Student: The target is the VRR-NUC domain-containing protein from Novosphingopyxis sp. YJ-S2-01: MPREAPKGASEVEIQASCKKRVEASFDAIMVAVPNGGKRSRWAAAQAKREGMRKGFPDTVIIGGLRNRGKVAFVEFKASSSLSTEQRDLLTTLHEAGHQCGVFRSQDTLADKLVDWGWL

The starting nanobody, numbered sequentially, is: QVQLQESGGGLVQAGGSLRLSCAASGNTDIIARLGWYRQAPGKERELVASITRRGTTNYADSVKGRFTISRDNAKNTVYLQMNSLKPEDTAVYYCAARVFDWDRPGGGEPLIEIYWGQGTQVTVSS

In silico complex, binder last:
């Protein structure tokens, strides 16, 4: 029985299963970054002025008291490849020393959080 | 599966200028940084300058103010303008591509690799 998302699962389904696993298994919360969605030209300009950044990772995992100061930037993918913007931002964050990864299942994410030392 | 081709090296008098070029080909989408390293005889290869797709630059202290890195994204080409050259700049200059492969089948952290050009000699005479 794989704990990975079923074949053909959408990115939303992968993200939802990961949130459930992370918050059940670790002292942490998983927070979605709402970079997507269709906007009028006016609303898109306003969002950019407010600091929205195209390609920013889908979620941030923030450690609780047992994981003080830990933050991980996580992108979820089912079968599609990353856009250039997504690669550039992940690389920027990784080069700055942040924990970053691209995940296709909750088991792979949980294994990596353990490897990174999350409690 | 990135190929790098350097050009522009040669012999120049101290105080002179040279411009190096490096054309990248192959899977250029995964290149995080393009840049230049140099290696003088008996010394370790050292970073000279690098640039990201978005234009963020990084320079070794020894070349700041004298060297300028730039890129032409349409041609996938990076340039190093070297001004006020000194004999201590004499070295083989290597184009380098630092790649981050985030699309690995297993997922997780990226695979990070460096691809190197063949090198081009720069000799600065006094």
């Amino acid at each position: 029985m794989p704990r990975e998302a079923p074949k053909g699962a959408s990115e939303v389904e992968i993200q939802a299963s990961c949130k459930k696993r992370v918050e059940a298994s670790f002292d942490a919360i998983m927070v979605a970054v709402p970079n997507g969605g269709k906007r009028s030209r006016w609303a898109a300009a306003q969002a950019k002025r407010e600091g929205m950044r195209k390609g920013f990772p889908d979620t941030v995992i923030i450690g609780g008291l047992r994981n003080r100061g830990k933050v991980a930037f996580v992108e979820f993918k089912a079968s599609s490849s990353l856009s250039t913007e997504q690669r550039d931002l992940l690389t920027t964050l990784h080069e700055a020393g942040h924990q970053c990864g691209v995940f296709r299942s909750q088991d792979t994410l949980a294994d990596k959080l353990v490897d990174w030392g999350w409690l | 599966q990135v190929q790098l081709q350097e050009s522009g090296g040669g012999l120049v008098q101290a105080g002179g200028s040279l411009r190096l070029s490096c054309a990248a080909s192959g899977n250029t989408d995964i290149i995080a940084r393009l840049g230049w390293y140099r290696q003088a005889p008996g010394k370790e290869r050292e970073l000279v300058a690098s640039i990201t797709r978005r234009g963020t630059t990084n320079y070794a202290d020894s070349v700041k103010g004298r060297f300028t890195i730039s890129r032409d994204n349409a041609k996938n080409t990076v340039y190093l303008q070297m001004n006020s050259l000194k004999p201590e700049d004499t070295a083989v200059y290597y184009c380098a591509a630092r790649v981050f492969d985030w699309d690995r089948p297993g997922g997780g952290e990226p695979l990070i690799e460096i691809y190197w050009g063949q090198g081009t000699q720069v000799t600065v005479s006094s």

Tutor: All structures and binding effects here are computed predictions, not experimental findings.

Student: The first trial swaps D29R/F100V/G107D into the binder. D29 grazes target R87, F100 rests on target T91, H94 and E95, and G107 brushes target V102 and R104. What happens?

Tutor: The modelled interface improves, making this the current lead. D107 packs on target F103, R104 and T108, forms a salt bridge with R104, and hydrogen-bonds to its backbone and to T108. That probably outweighs placing R29 near the positive target R87, though no swap is isolated. V100 lets go of target H94, which binder I112 now touches.

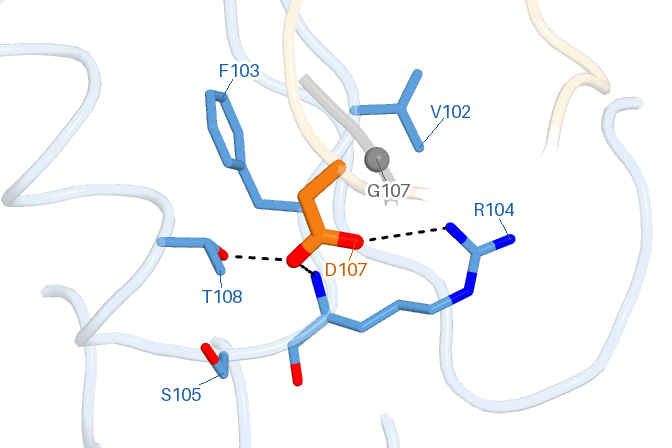
G107D near target F103, R104 and T108, with old side chains gray, new ones orange and target residues blue. In every panel, a dashed line is a polar contact in that particular model; the text follows the consensus of the predictions, so the two can differ.

Student: What about V100R/W102V? V100 touches target T91 and E95. W102 nestles among target L82, L90, T91, H94 and strand residues 100 to 102, hydrogen-bonding to T91.

Tutor: It is predicted to bind far worse, with no reliable placement on the target. Valine is probably too small for the tryptophan's largely hydrophobic pocket, though the arginine may contribute.

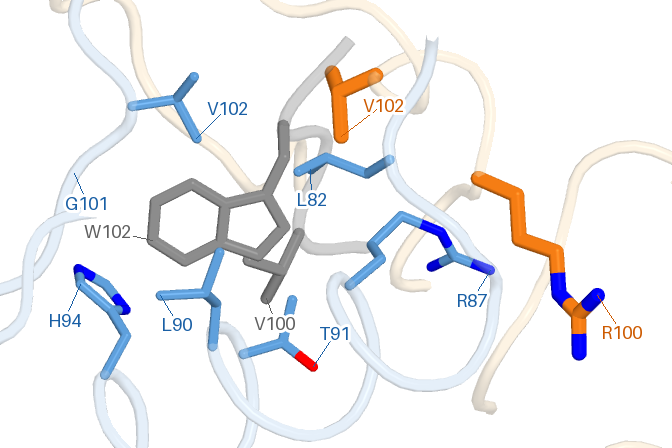
W102V and V100R by target L82, L90, T91 and H94.

Student: And V100Y/G108D? V100 is on target T91 and E95, while G108 makes a backbone hydrogen bond with target V102.

Tutor: This scores far below the current lead. Y100 reaches target H94, but D108 loses the backbone bond and approaches the negative target D115. Binder D107 also slips from target F103 and R104. The loop may need glycine to lie against the target strand.

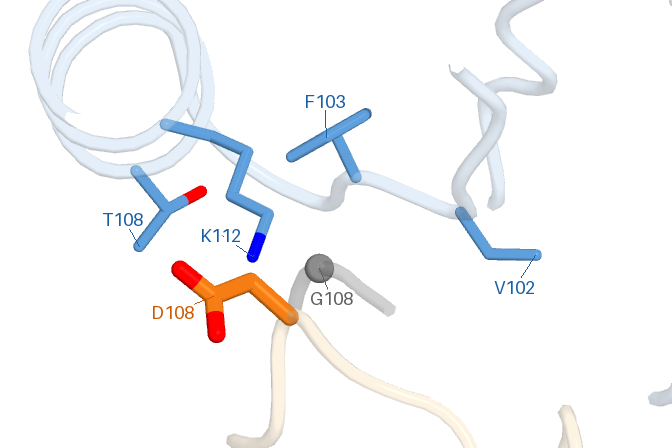
G108D near target V102, F103 and T108.

Student: Next is W102F/G106D/D107G. W102 fills its pocket, G106 skims target R104, and D107 holds target F103, R104 and T108.

Tutor: The combination is computed to be unfavorable. F102 keeps most pocket contacts but loses target T91, having no ring NH to donate. G107 gives up the aspartate's bonds, and D106 only grazes the target, suggesting the charge cannot simply move next door.

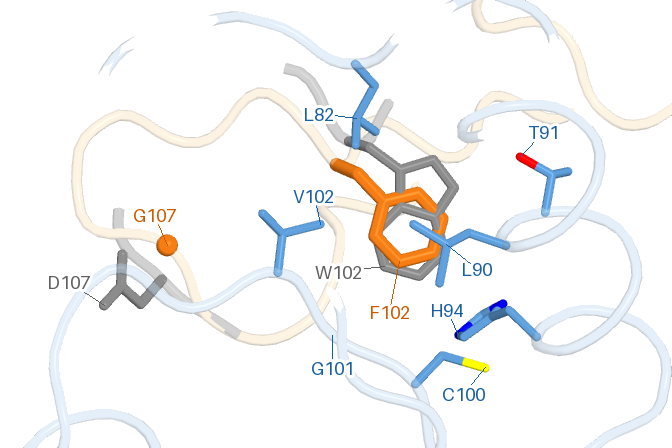
W102F and D107G, with target L82, T91, H94 and V102.

Student: How does A32Y/V100I/I112V fare? A32 lightly touches target T91, V100 meets T91 and E95, and I112 leans on target H94.

Tutor: The modelled interface deteriorates. Y32 packs on target T91 and E95, I100 keeps the valine's partners, V112 draws back from H94, and binder W102 loses target G101. Extra bulk may crowd this helix, but the contacts give no clear cause.

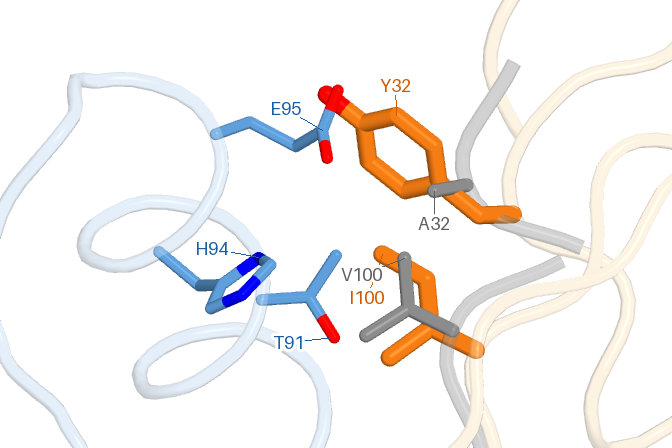
V100I and A32Y beside target T91, H94 and E95.

Student: Consider R54E/R98T/D103Y. Binder R54 lies near target R53, while R98 and D103 form salt bridges with target E95 and R87, respectively.

Tutor: Predicted binding is much worse, and the pose becomes uncertain. Removing charge pairs on both sides of the central pocket plausibly outweighs any relief of repulsion at binder position 54.

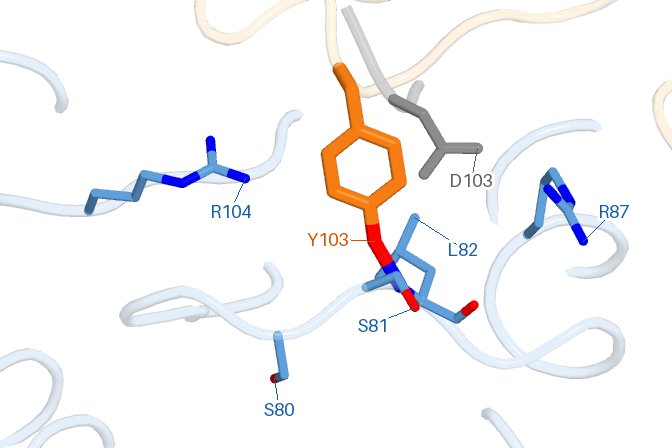
D103Y near target S81, L82 and R87.

Student: What of W102F/G108D/I112V? These residues supply the pocket contacts, the backbone bond to target V102 and the packing on target H94.

Tutor: The modelled interface deteriorates sharply. F102 loses target L82 and T91, and V112 only brushes H94. D108 trades its backbone bond for one to target T108, while binder D107 again leaves target F103 and R104. That repetition suggests aspartate at 108 disturbs its neighbor.

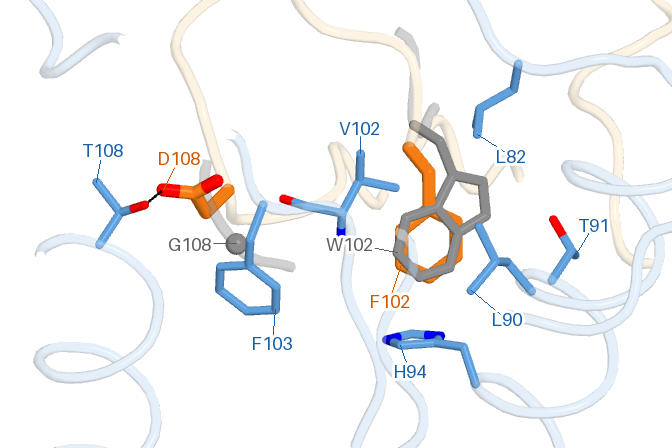
W102F and G108D, with target L82, T91, V102 and T108.

Student: Now I30S/R53L. I30 has no lasting contact, and binder R53 forms a salt bridge with target D88.

Tutor: It is predicted to bind better, and both swaps join the current lead. L53 packs on target D88 and T91, while S30 just reaches target R87. Exposed salt bridges compete with water, so hydrophobic packing may be worth more here, although serine could share the credit.

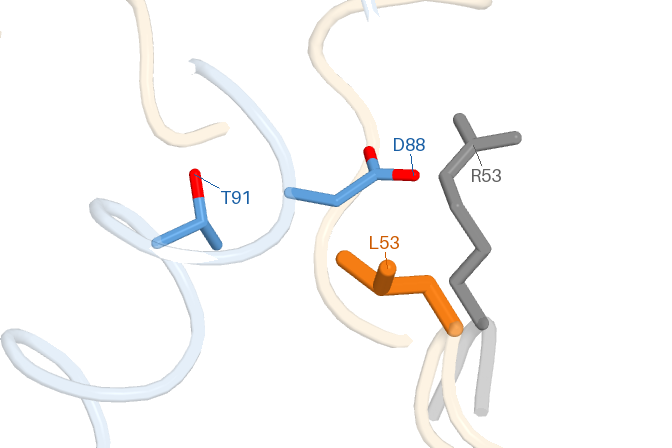
R53L beside target D88 and T91.

Student: And W102H/G108N/E109I? Besides the pocket tryptophan and strand-pairing glycine, this changes E109, which forms a salt bridge with target K112 and a hydrogen bond with W116, near D115.

Tutor: This is computed to be strongly unfavorable, with no trustworthy pose. Histidine is smaller and more polar than tryptophan, asparagine is less flexible than glycine, and isoleucine cannot make glutamate's bonds. Any of these could be responsible.

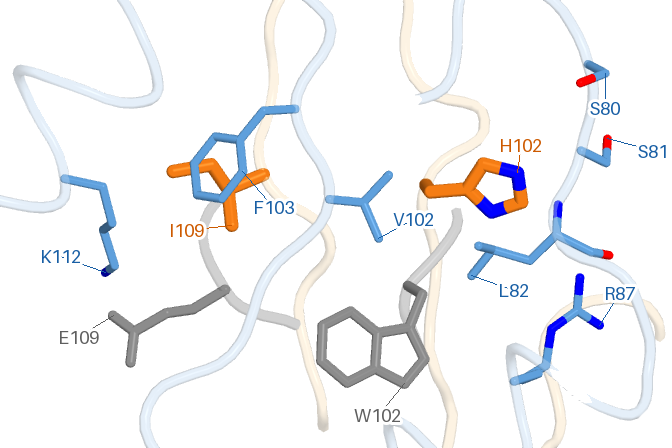
W102H and E109I, with target L82, V102 and K112.

Student: What does R33K/I112V do? R33 has a salt bridge with target E95, and I112 packs on target H94.

Tutor: It scores above the current lead and replaces it. K33 makes no steady contact and V112 hardly reaches H94, so the contacts don't explain the gain. Binder R98 still pairs with target E95, perhaps making R33 dispensable.

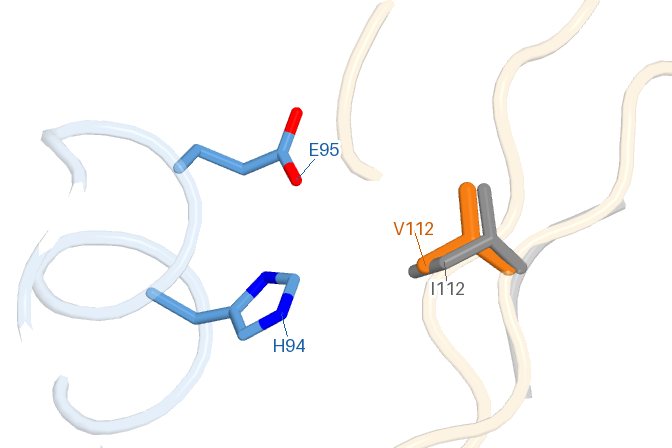
I112V near target H94 and E95.

Student: Then A32E/D103Q? A32 now rests on target E95, and D103 pairs with target R87.

Tutor: The prediction is for far worse binding. E32 packs on target T91 and E95, bringing negative charges together, and neutral Q103 loses its partner. Binder D107 also shifts from target R104 toward K112. Both swaps appear to spoil the charge matching.

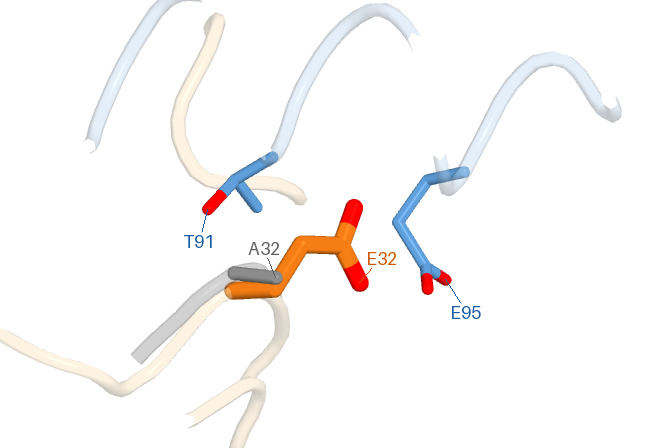
A32E beside target T91 and E95.

Student: How about R29L/V100T/D107S? R29 packs on target R87, V100 on target T91 and E95, and D107 is bonded to target R104 and T108.

Tutor: The result scores well below the current lead. L29 only skims the target, T100 loses target E95, and S107 keeps just glancing contacts. Serine is short and uncharged, so the missing salt bridge is a likely contributor.

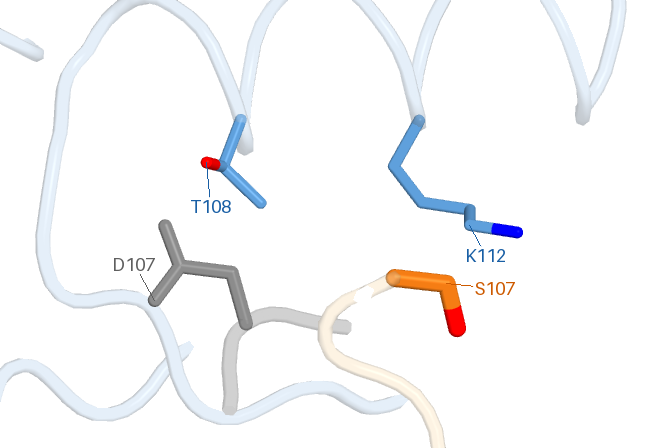
D107S near target T108 and K112, with the old binder laid onto the new pose.

Student: Suppose the swaps are D107S/G108L, where the loop holds target R104 and T108 and pairs with the backbone of V102?

Tutor: The modelled interface deteriorates greatly. S107 has no stable contact, and L108 lies on target T108, D111 and K112 without the backbone bond. Binder E109 also loses its hold on target W116, suggesting these loop residues position one another.

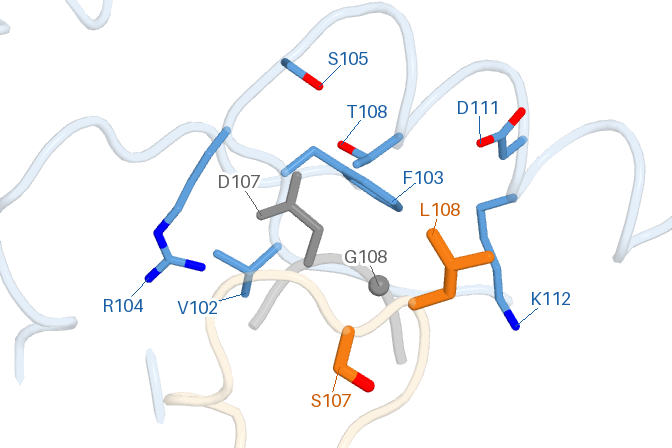
G108L and D107S near target V102, R104, T108 and K112.

Student: And R29W/E109S/V112R? R29 sits on target R87, E109 engages target K112 and W116, and V112 grazes target H94.

Tutor: Together they are computed to be highly unfavorable. W29 and R112 find no new partners. S109 hydrogen-bonds to target K112 but lacks the salt bridge and W116 contact, while binder R98 and V100 lose target E95. Glutamate's reach and charge probably both matter.

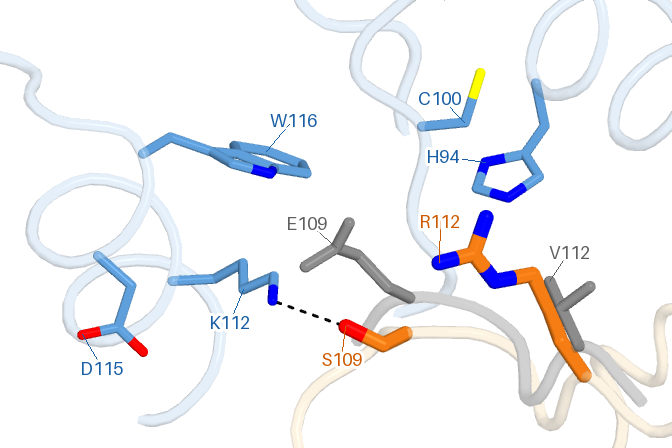
E109S and V112R, with target H94, K112 and W116.

Student: What about R54L/D107L/P110H? R54 packs on target T92 near target R53, D107 bonds to target R104 and T108, and P110 rests on target H94.

Tutor: This is predicted to bind much worse. H110 gains a hydrogen bond to target H94, but L54 loosens from T92 and L107 disengages. Binder G108 and E109 lose their hydrogen bonds too. Without the aspartate's anchoring or the proline's rigidity, the loop may shift.

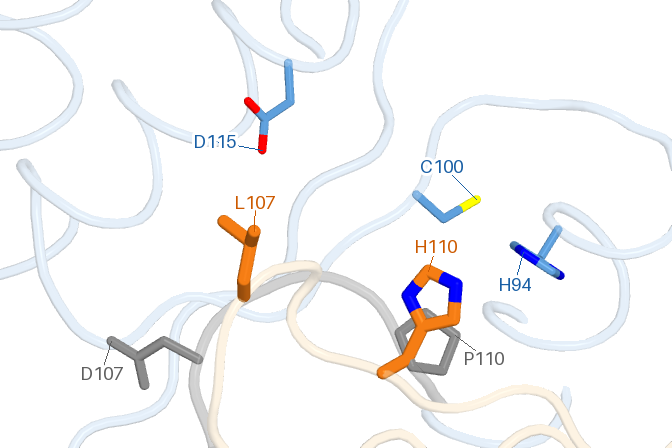
D107L and P110H, with target H94, C100 and D115 and the old binder laid onto the new pose.

Student: And G106A/D107L? G106 brushes target V102 and R104, beside D107's polar network.

Tutor: It scores below the current lead. A106 has no persistent contact, and L107 only grazes target F103, T108 and K112. Leucine resembles aspartate in shape, which suggests the site needs the carboxylate itself.

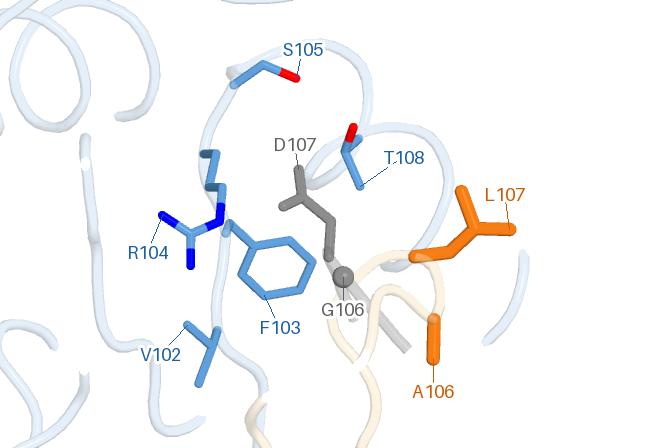
D107L and G106A near target F103, R104 and T108.

Student: Which design is best overall?

Tutor: The one carrying D29R/I30S/R33K/R53L/F100V/G107D/I112V. It is predicted to bind far better than the start, with a confidently modelled interface: QVQLQESGGGLVQAGGSLRLSCAASGNTRSIAKLGWYRQAPGKERELVASITLRGTTNYADSVKGRFTISRDNAKNTVYLQMNSLKPEDTAVYYCAARVVDWDRPGDGEPLVEIYWGQGTQVTVSS

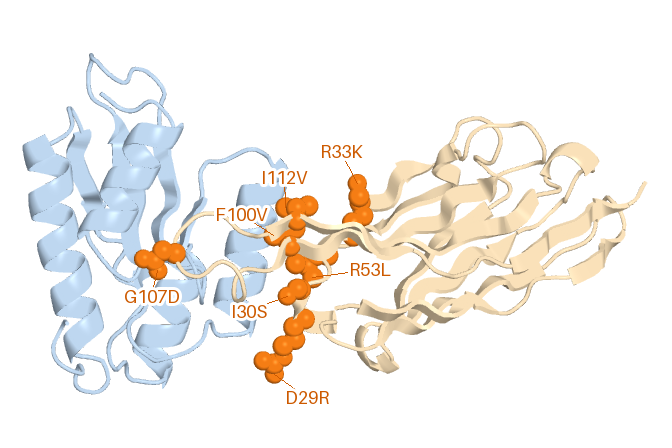
The whole final complex, target pale blue and binder pale orange, with side chains that differ from the start as orange spheres.

Student: So what does this target want from a binder?

Tutor: Swaps came in groups, so individual roles are inferred, but the predictions favor an interface carried by CDR3. Binder W102 supplies a large ring for the pocket around target L82, L90 and H94, plus a hydrogen bond to T91. G108 pairs with the target strand at V102, and P110 rests on H94.

Around these, they favor matched charges: binder D107 with target R104, E109 with target K112, D103 with target R87, and R98 with target E95. Modest hydrophobic side chains, binder L53 and V100, suit the helix around target T91.

They disfavor smaller residues at binder position 102, any side chain tried at 108, uncharged replacements at 103, 107 or 109, and an acid facing target E95.